Substitutions in a nanobody designed against a Tsi6 domain-containing protein

The target was a Tsi6 domain-containing protein from Bacteroidota: MYTDLEDNLTKKYYHEIVGKALLQAKEEYERSPDTPMNISFYNQLLDIKKTVIDHNEVYTKDEAYKKYPMAVMITRNFVAEEANIDYANMLKDIVWGISLYPTMIEE

The starting nanobody, numbered sequentially like the target, was: EVQLVESGGRLVRTGGSLRLSCAASGFTDPIVRRGWFRQAPGKEREVVAAIRIDDGSTWHADSVKGRFTISRDNAKNTVYLQMNSLKPEDTAVYYCAAITVSGPPGHLRAYWGQGTQVTVSS

Predicted structure:
């Protein structure tokens, strides 16, 4: 069961959910590489890890949502199962947390 | 209080038909999807059919395509599952579901009814 980022607003937890989302996005891309959304999500997550986490780049809320549309995209294309709901909410939290990341406590 | 109430499950013979209904009430967050799931004894819950509330587009599992049809009546806040050409492997508890969206970042939440038993005899 997924814990919402707002209930554990820490850099440690943000790194955990980005890591989990990357694993799932990679698996989905490898399973269905011709699905454009799968490669797009994987590439967006890789870029978030590089820019936000690794390089500490700072984005406003508007800049983050403009650069990373995956949170909007997953809402439109969701097929309901419990595991898919957790993944969708994780992706939404990752984009939402971009502008907050510099202010998150470590743990 | 959020409620999803299924009705219409019963015993039918192979080849028969049933129509399930699910009324929703008490939701304060917008519902974006409704669906039907089923769980046979000893099996994982599986999605049978879903409908998007914004545009009415539908999805059906391959195992039920051409036999089951999801539909809705938005005025009654109710979804239906028309089940035709029933087979013994369709025997299961059928659950209706609603998926809401709330807050930033637009979190999804799933709600389930109590289920209605459908039994298909030989």
């Amino acid at each position: 069961m997924y814990t919402d980022l707002e209930d554990n607003l820490t850099k440690k937890y943000y790194h955990e959910i980005v890591g989990k989302a990357l694993l799932q996005a990679k698996e989905e891309y490898e399973r269905s590489p011709d699905t454009p959304m799968n490669i797009s999500f994987y590439n967006q997550l890789l870029d978030i890890k590089k820019t936000v986490i690794d390089h500490n780049e700072v984005y406003t809320k508007d800049e983050a949502y403009k650069k990373y549309p995956m949170a909007v995209m997953i809402t439109r294309n969701f097929v309901a199962e419990e595991a898919n709901i957790d993944y969708a909410n994780m992706l939404k939290d990752i984009v939402w947390g971009i502008s907050l990341y510099p202010t998150m406590i470590e743990e | 209080e959020v409620q999803l109430v299924e009705s219409g499950g019963r015993l039918v013979r192979t080849g028969g038909s049933l129509r399930l209904s699910c009324a929703a009430s008490g939701f304060t967050d917008p519902i974006v999807r409704r669906g039907w799931f089923r769980q046979a004894p000893g099996k994982e819950r599986e999605v049978v059919a879903a409908i998007r509330i914004d545009d009415g587009s539908t999805w059906h599992a391959d195992s039920v395509k051409g036999r089951f049809t999801i539909s809705r009546d938005n005025a009654k806040n109710t979804v239906y599952l028309q089940m035709n050409s029933l087979k013994p492997e369709d025997t299961a508890v059928y659950y209706c579901a609603a998926i809401t969206v709330s807050g930033p970042p637009g979190h999804l939440r799933a709600y389930w009814g109590q289920g209605t038993q459908v039994t298909v005899s030989s």

All structures and outcomes below were predicted by computation, and none was measured in an experiment.

The first mutant, I99W/L108S, altered CDR3. I99 had packed on target F78 and A80, while L108 had packed on target F78 and K92 and made a backbone hydrogen bond to N89. Predicted affinity decreased sharply, and no reliable binding mode emerged. Added bulk at 99, lost nonpolar packing at 108, or both could have been responsible.

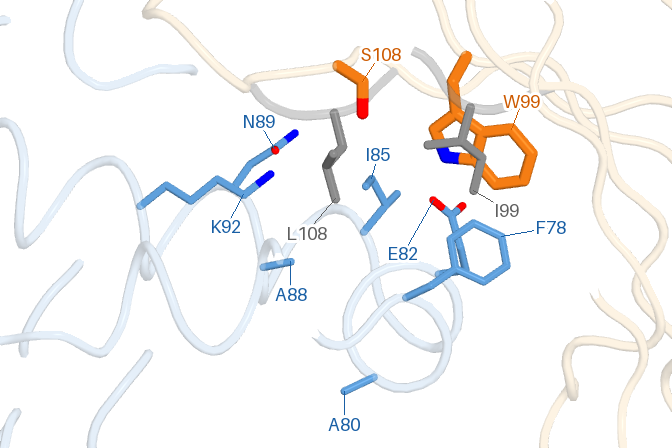
I99W/L108S near target F78, A80 and K92, with old side chains in gray, new ones in orange and target residues in blue. Here and below, any dashes link polar atoms that lie close in one sampled model; the text counts only contacts that most of the models share.

P105F/R109H replaced a CDR3 proline lying against target K92, D93 and W96, and an arginine with no persistent target contact. The mutant scored below the parent. Its placement was uncertain, and the effects of the substitutions could not be separated.

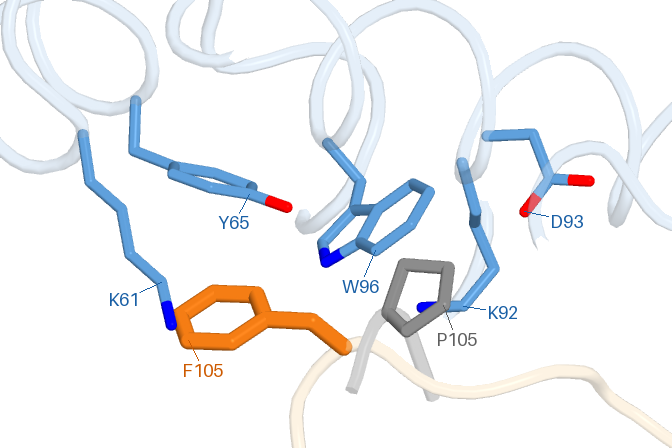
P105F with target K61, Y65, K92, D93 and W96.

R109K changed that arginine alone. Predicted affinity was essentially unchanged. Lysine kept the positive charge and likewise found no lasting partner on the target.

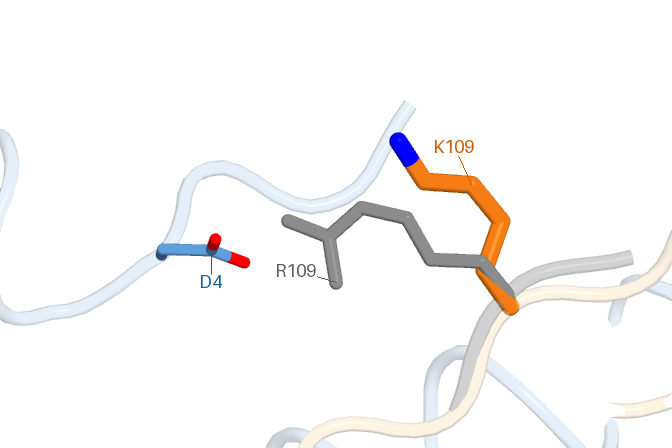
R109K with target D4.

L108I put an isomer in place of the leucine touching target F78 and K92. It scored level with the parent. Isoleucine lost F78 but kept the K92 packing and the backbone bond to target N89, while binder P104 gained contact with target W96. A similar aliphatic side chain apparently sufficed.

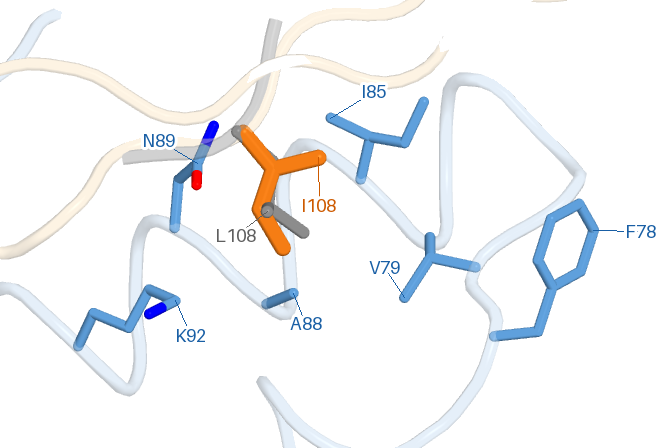
L108I with target F78, N89 and K92.

P105M exchanged the rigid proline beside target K92, D93 and W96 for flexible methionine. Predicted affinity stayed about the same. Methionine packed on target E6 and W96, suggesting an even trade of contacts.

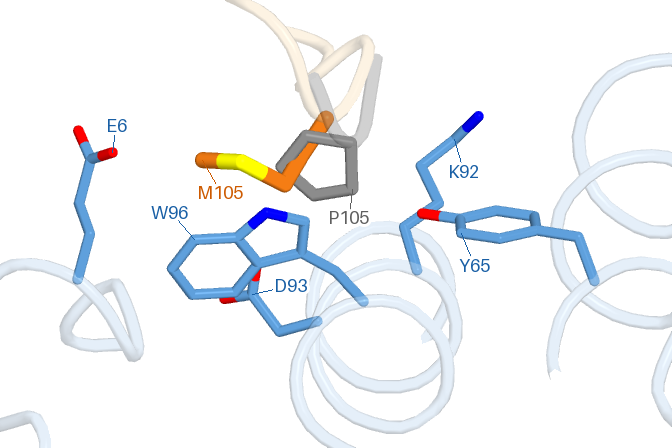
P105M with target E6, K92, D93 and W96.

L108G removed the side chain that rested on target F78 and K92. This mutant scored far below the parent and could not be placed with confidence. Glycine probably both gave up nonpolar packing and loosened the loop.

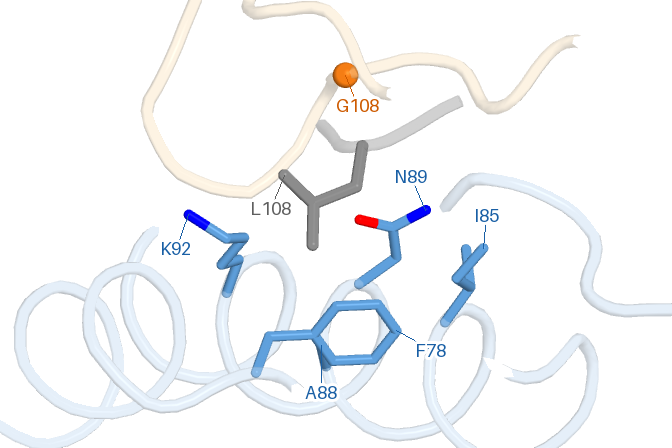
L108G, overlaid on the parent's pose, with target F78, N89 and K92.

P105W introduced a large aromatic group where proline met target K92, D93 and W96. The result was comparable to the parent. Tryptophan lay against target K61 and Y65 instead, and binder L108 lost its packing on K92. Position 105 thus seemed to accept bulk without profiting from it.

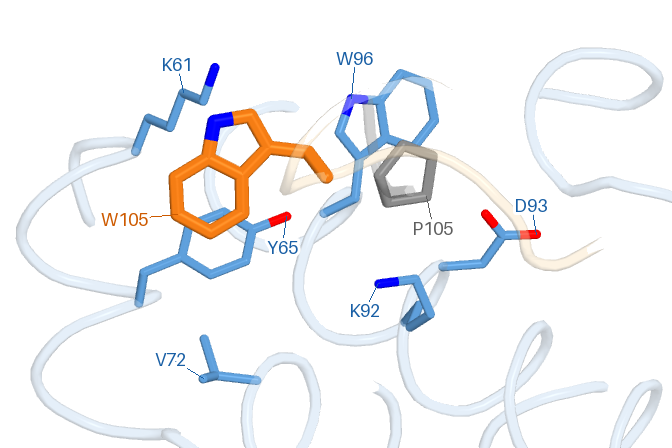
P105W with target K61, Y65, K92 and W96.

In CDR2, R52K replaced an arginine close to the like-charged target R76. Predicted affinity held steady. Lysine only grazed R76 and was still positive, so any relief from repulsion may have been small.

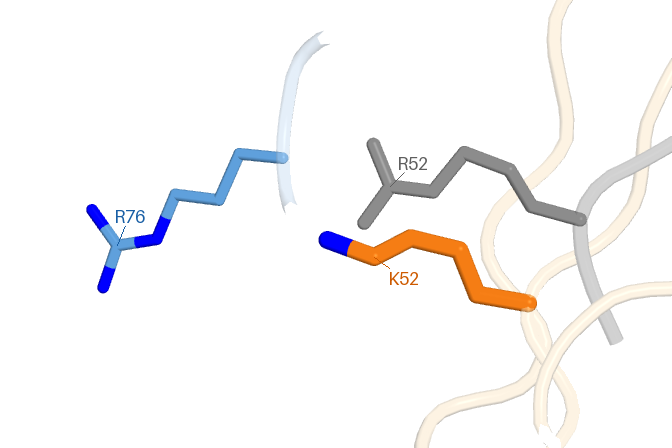
R52K with target R76.

L108R placed a positive charge where leucine packed on target F78 and K92. Predicted affinity decreased, leaving no well-defined complex. Arginine was probably a poor match for an aromatic ring and a neighboring lysine, consistent with a preference for aliphatic packing here.

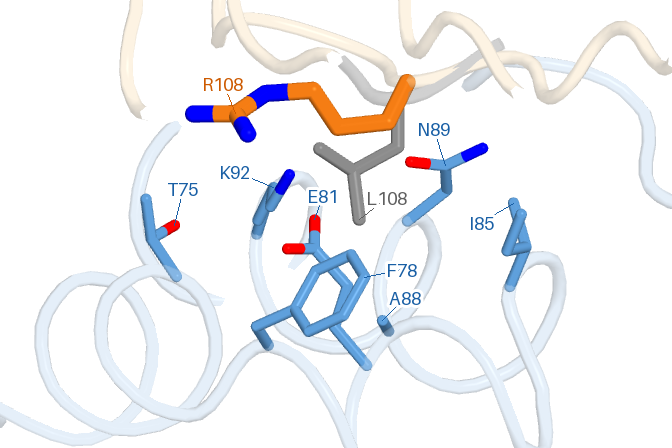
L108R with target F78, I85, N89 and K92.

D54F substituted phenylalanine for the CDR2 aspartate that formed a salt bridge with target R76. It scored below the parent, with no dependable pose. Loss of the charge pair was the likely cause.

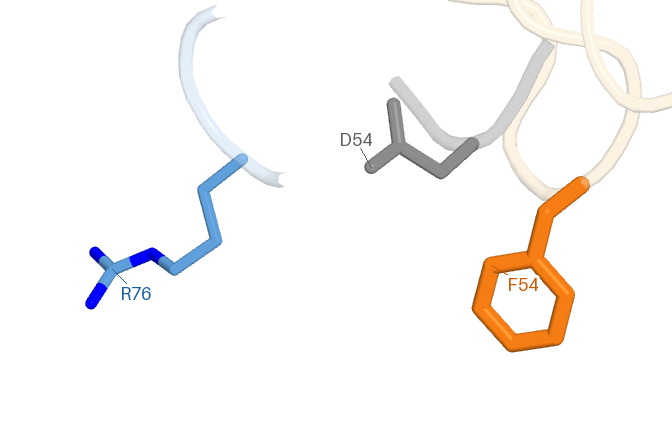
D54F with target R76.

R33E reversed the charge of a CDR1 residue that hydrogen-bonded to the backbone of target T75, R76 and F78 and packed on F78. Predicted affinity increased, and this mutant became the parent. E33 still packed on F78 and bonded to the backbone of target V79. Binder V47 and A50 gained packing on target E81 and F78, respectively, and binder R52 bonded to the T75 backbone. These contacts, perhaps with less positive charge near R76, may have produced the gain.

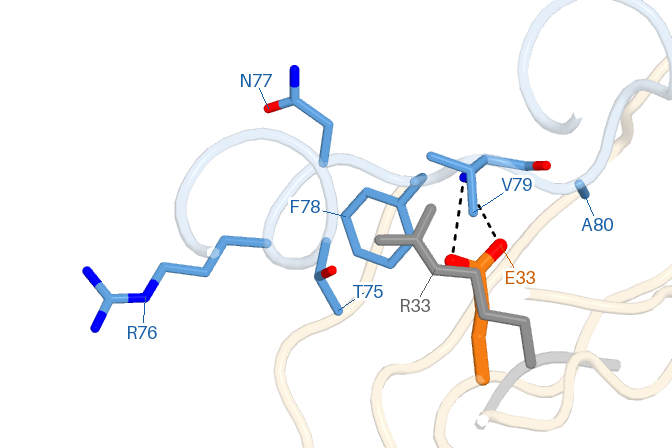
R33E with target T75, R76, F78 and V79.

W59Y reduced the size of a CDR2 aromatic residue resting on target F78. The mutant scored about the same as its R33E parent. Tyrosine made no consistent target contact and binder V47 lost target E81, suggesting that neither interaction was essential.

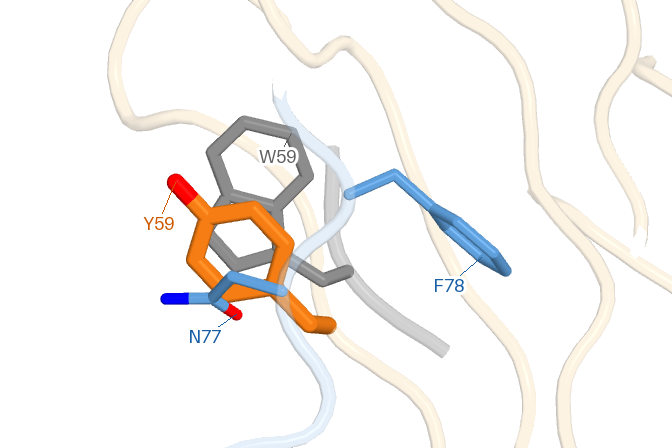
W59Y with target N77 and F78.

I51L/G106R changed a CDR2 isoleucine that brushed target F78 and a CDR3 glycine with a backbone hydrogen bond to target K92. A large decrease in predicted affinity followed, and the binding mode became uncertain. The loop may have resisted a side chain at 106, although I51L could also have contributed.

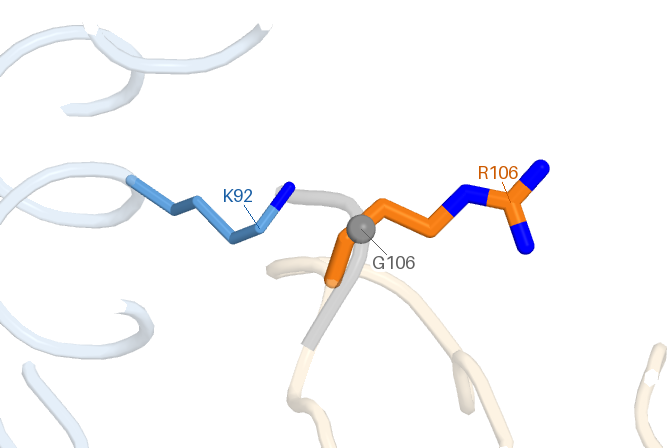
G106R, overlaid on the parent's pose, with target K92.

G106E/L108K introduced charges at that glycine and at L108, which in this parent packed on target V79 and K92 and kept its backbone bond to N89. The pair scored far below the parent and gave no credible pose. Lysine may have fitted as poorly as arginine at 108, but neither substitution was isolated.

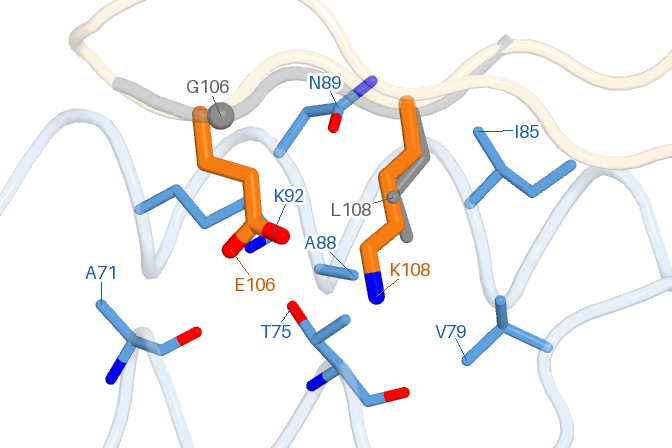
G106E/L108K, overlaid on the parent's pose, with target V79, N89 and K92.

I99S/A110W shrank a residue packed on target A80 and enlarged one in marginal contact with target I85. Predicted affinity decreased steeply. With no reliable structure, lost packing at 99 and crowding at 110 both remained possible explanations.

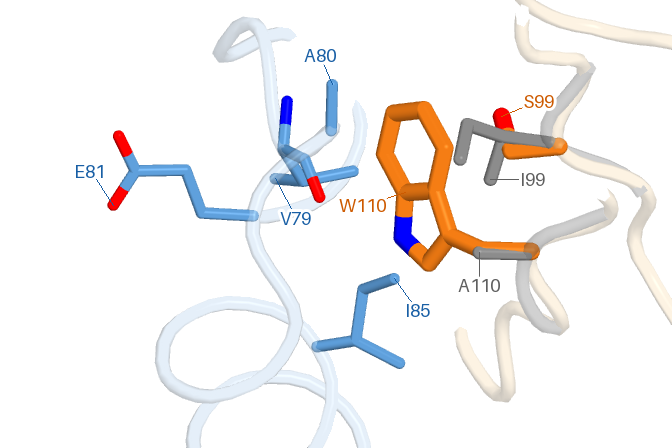
I99S/A110W, overlaid on the parent's pose, with target A80 and I85.

G106S added only a small polar side chain to the glycine bonded to target K92. It scored far below the parent and lacked a well-defined pose. This suggested that the loop, with proline at 105, needed a backbone shape or close fit that favored glycine.

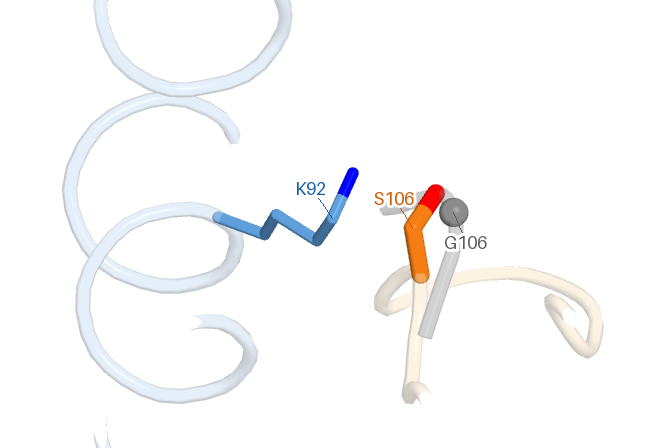
G106S, overlaid on the parent's pose, with target K92.

P105S/G106E replaced both the proline, then packed on target K92 and W96, and the glycine bonded to K92. Predicted affinity increased, and both substitutions were carried forward. S105 hydrogen-bonded to target D93 and packed on W96, whereas E106 hardly reached K92. The nanobody shifted: its P104 gained packing on target E6 and W96, its E33 lost target F78 and V79, and its V47 lost target E81. Removing proline may have let the loop accept a side chain at 106, although the gain could be assigned only to the pair.

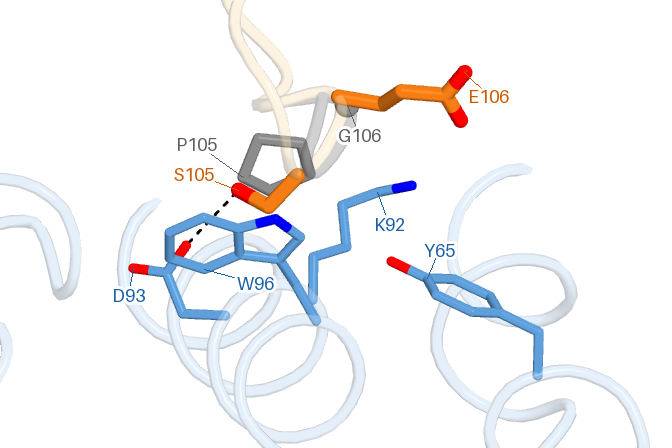
P105S/G106E with target Y65, K92, D93 and W96.

E33R restored the original arginine where glutamate now only skimmed target T75 and R76. This mutant scored above the parent and replaced it. R33 bonded to the backbone of target T75 and N77 and packed on N77 and F78. Binder R52 gained a bond to the target R76 backbone and packing on F78, and binder D54 formed a salt bridge with R76. Arginine's reach and ability to donate hydrogen bonds probably suited the shifted pose, so the preference at 33 appeared to depend on CDR3.

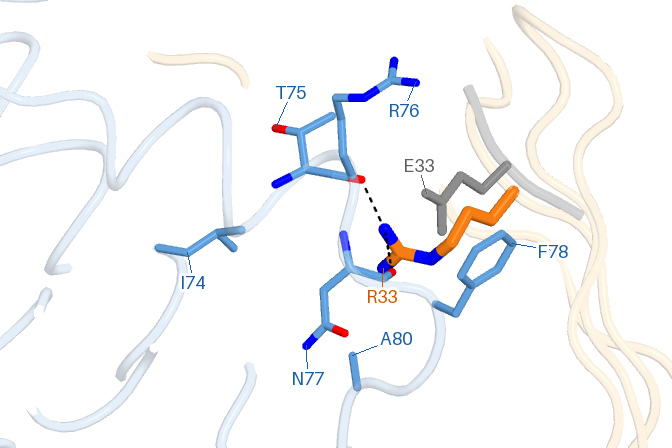
E33R with target T75, R76, N77 and F78.

V32A/R109F shortened a CDR1 valine packed on target T75 and replaced an arginine lightly touching target I85. Predicted affinity decreased greatly. Neither new residue held a target contact. Binder R52 and W59 lost target F78, and binder R33 traded its bond to the target N77 backbone for one to that of F78. Binder V47 and L108 gained packing on target V79 and F78, respectively. Lost support at T75 may have unsettled this region, but R109F could not be ruled out.

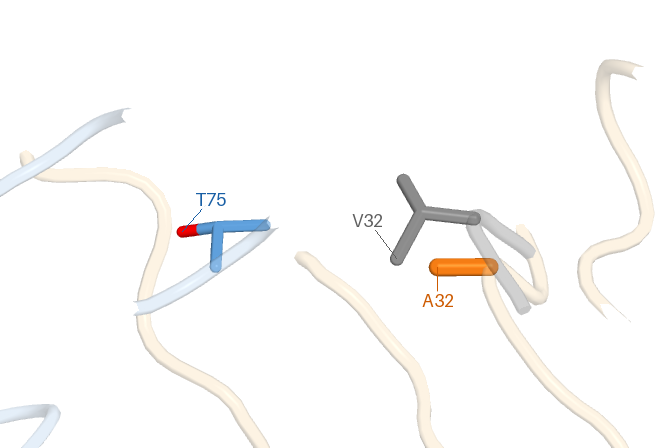
V32A with target T75.

The best design was the E33R mutant, which differed from the start only by P105S/G106E and scored far above it, with a confidently predicted interface: EVQLVESGGRLVRTGGSLRLSCAASGFTDPIVRRGWFRQAPGKEREVVAAIRIDDGSTWHADSVKGRFTISRDNAKNTVYLQMNSLKPEDTAVYYCAAITVSGPSEHLRAYWGQGTQVTVSS

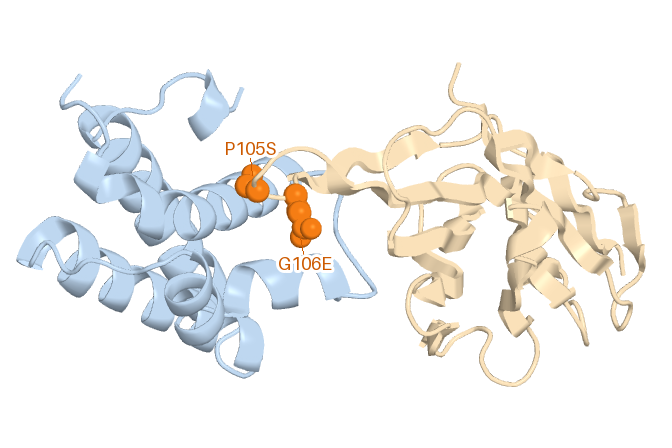
The final complex, with the target in pale blue, the nanobody in pale orange and side chains that differ from the start as orange spheres.

Overall, the predictions favored a binder engaging both the target segment from T75 to F78 and the helical face carrying N89, K92, D93 and W96. At the former, binder V32 packed on T75, and binder R33 and R52 donated hydrogen bonds to the target backbone. The binder's acidic D54 and D55 paired with target R76, while its A50 and W59 offered nonpolar surface to F78. At the helix, binder P104 and S105 packed on W96, polar S105 and H107 bonded to D93, E106 made a backbone bond to K92, and aliphatic L108 packed on K92 with a backbone bond to N89.

The predictions favored serine at 105 and glutamate at 106 as a pair and, with that pair, arginine at 33. They disfavored glycine or a positive charge at 108, phenylalanine in place of the acid at 54, and replacing G106 while P105 remained. They also supported keeping nonpolar V32 and I99, though only on the evidence of double mutants.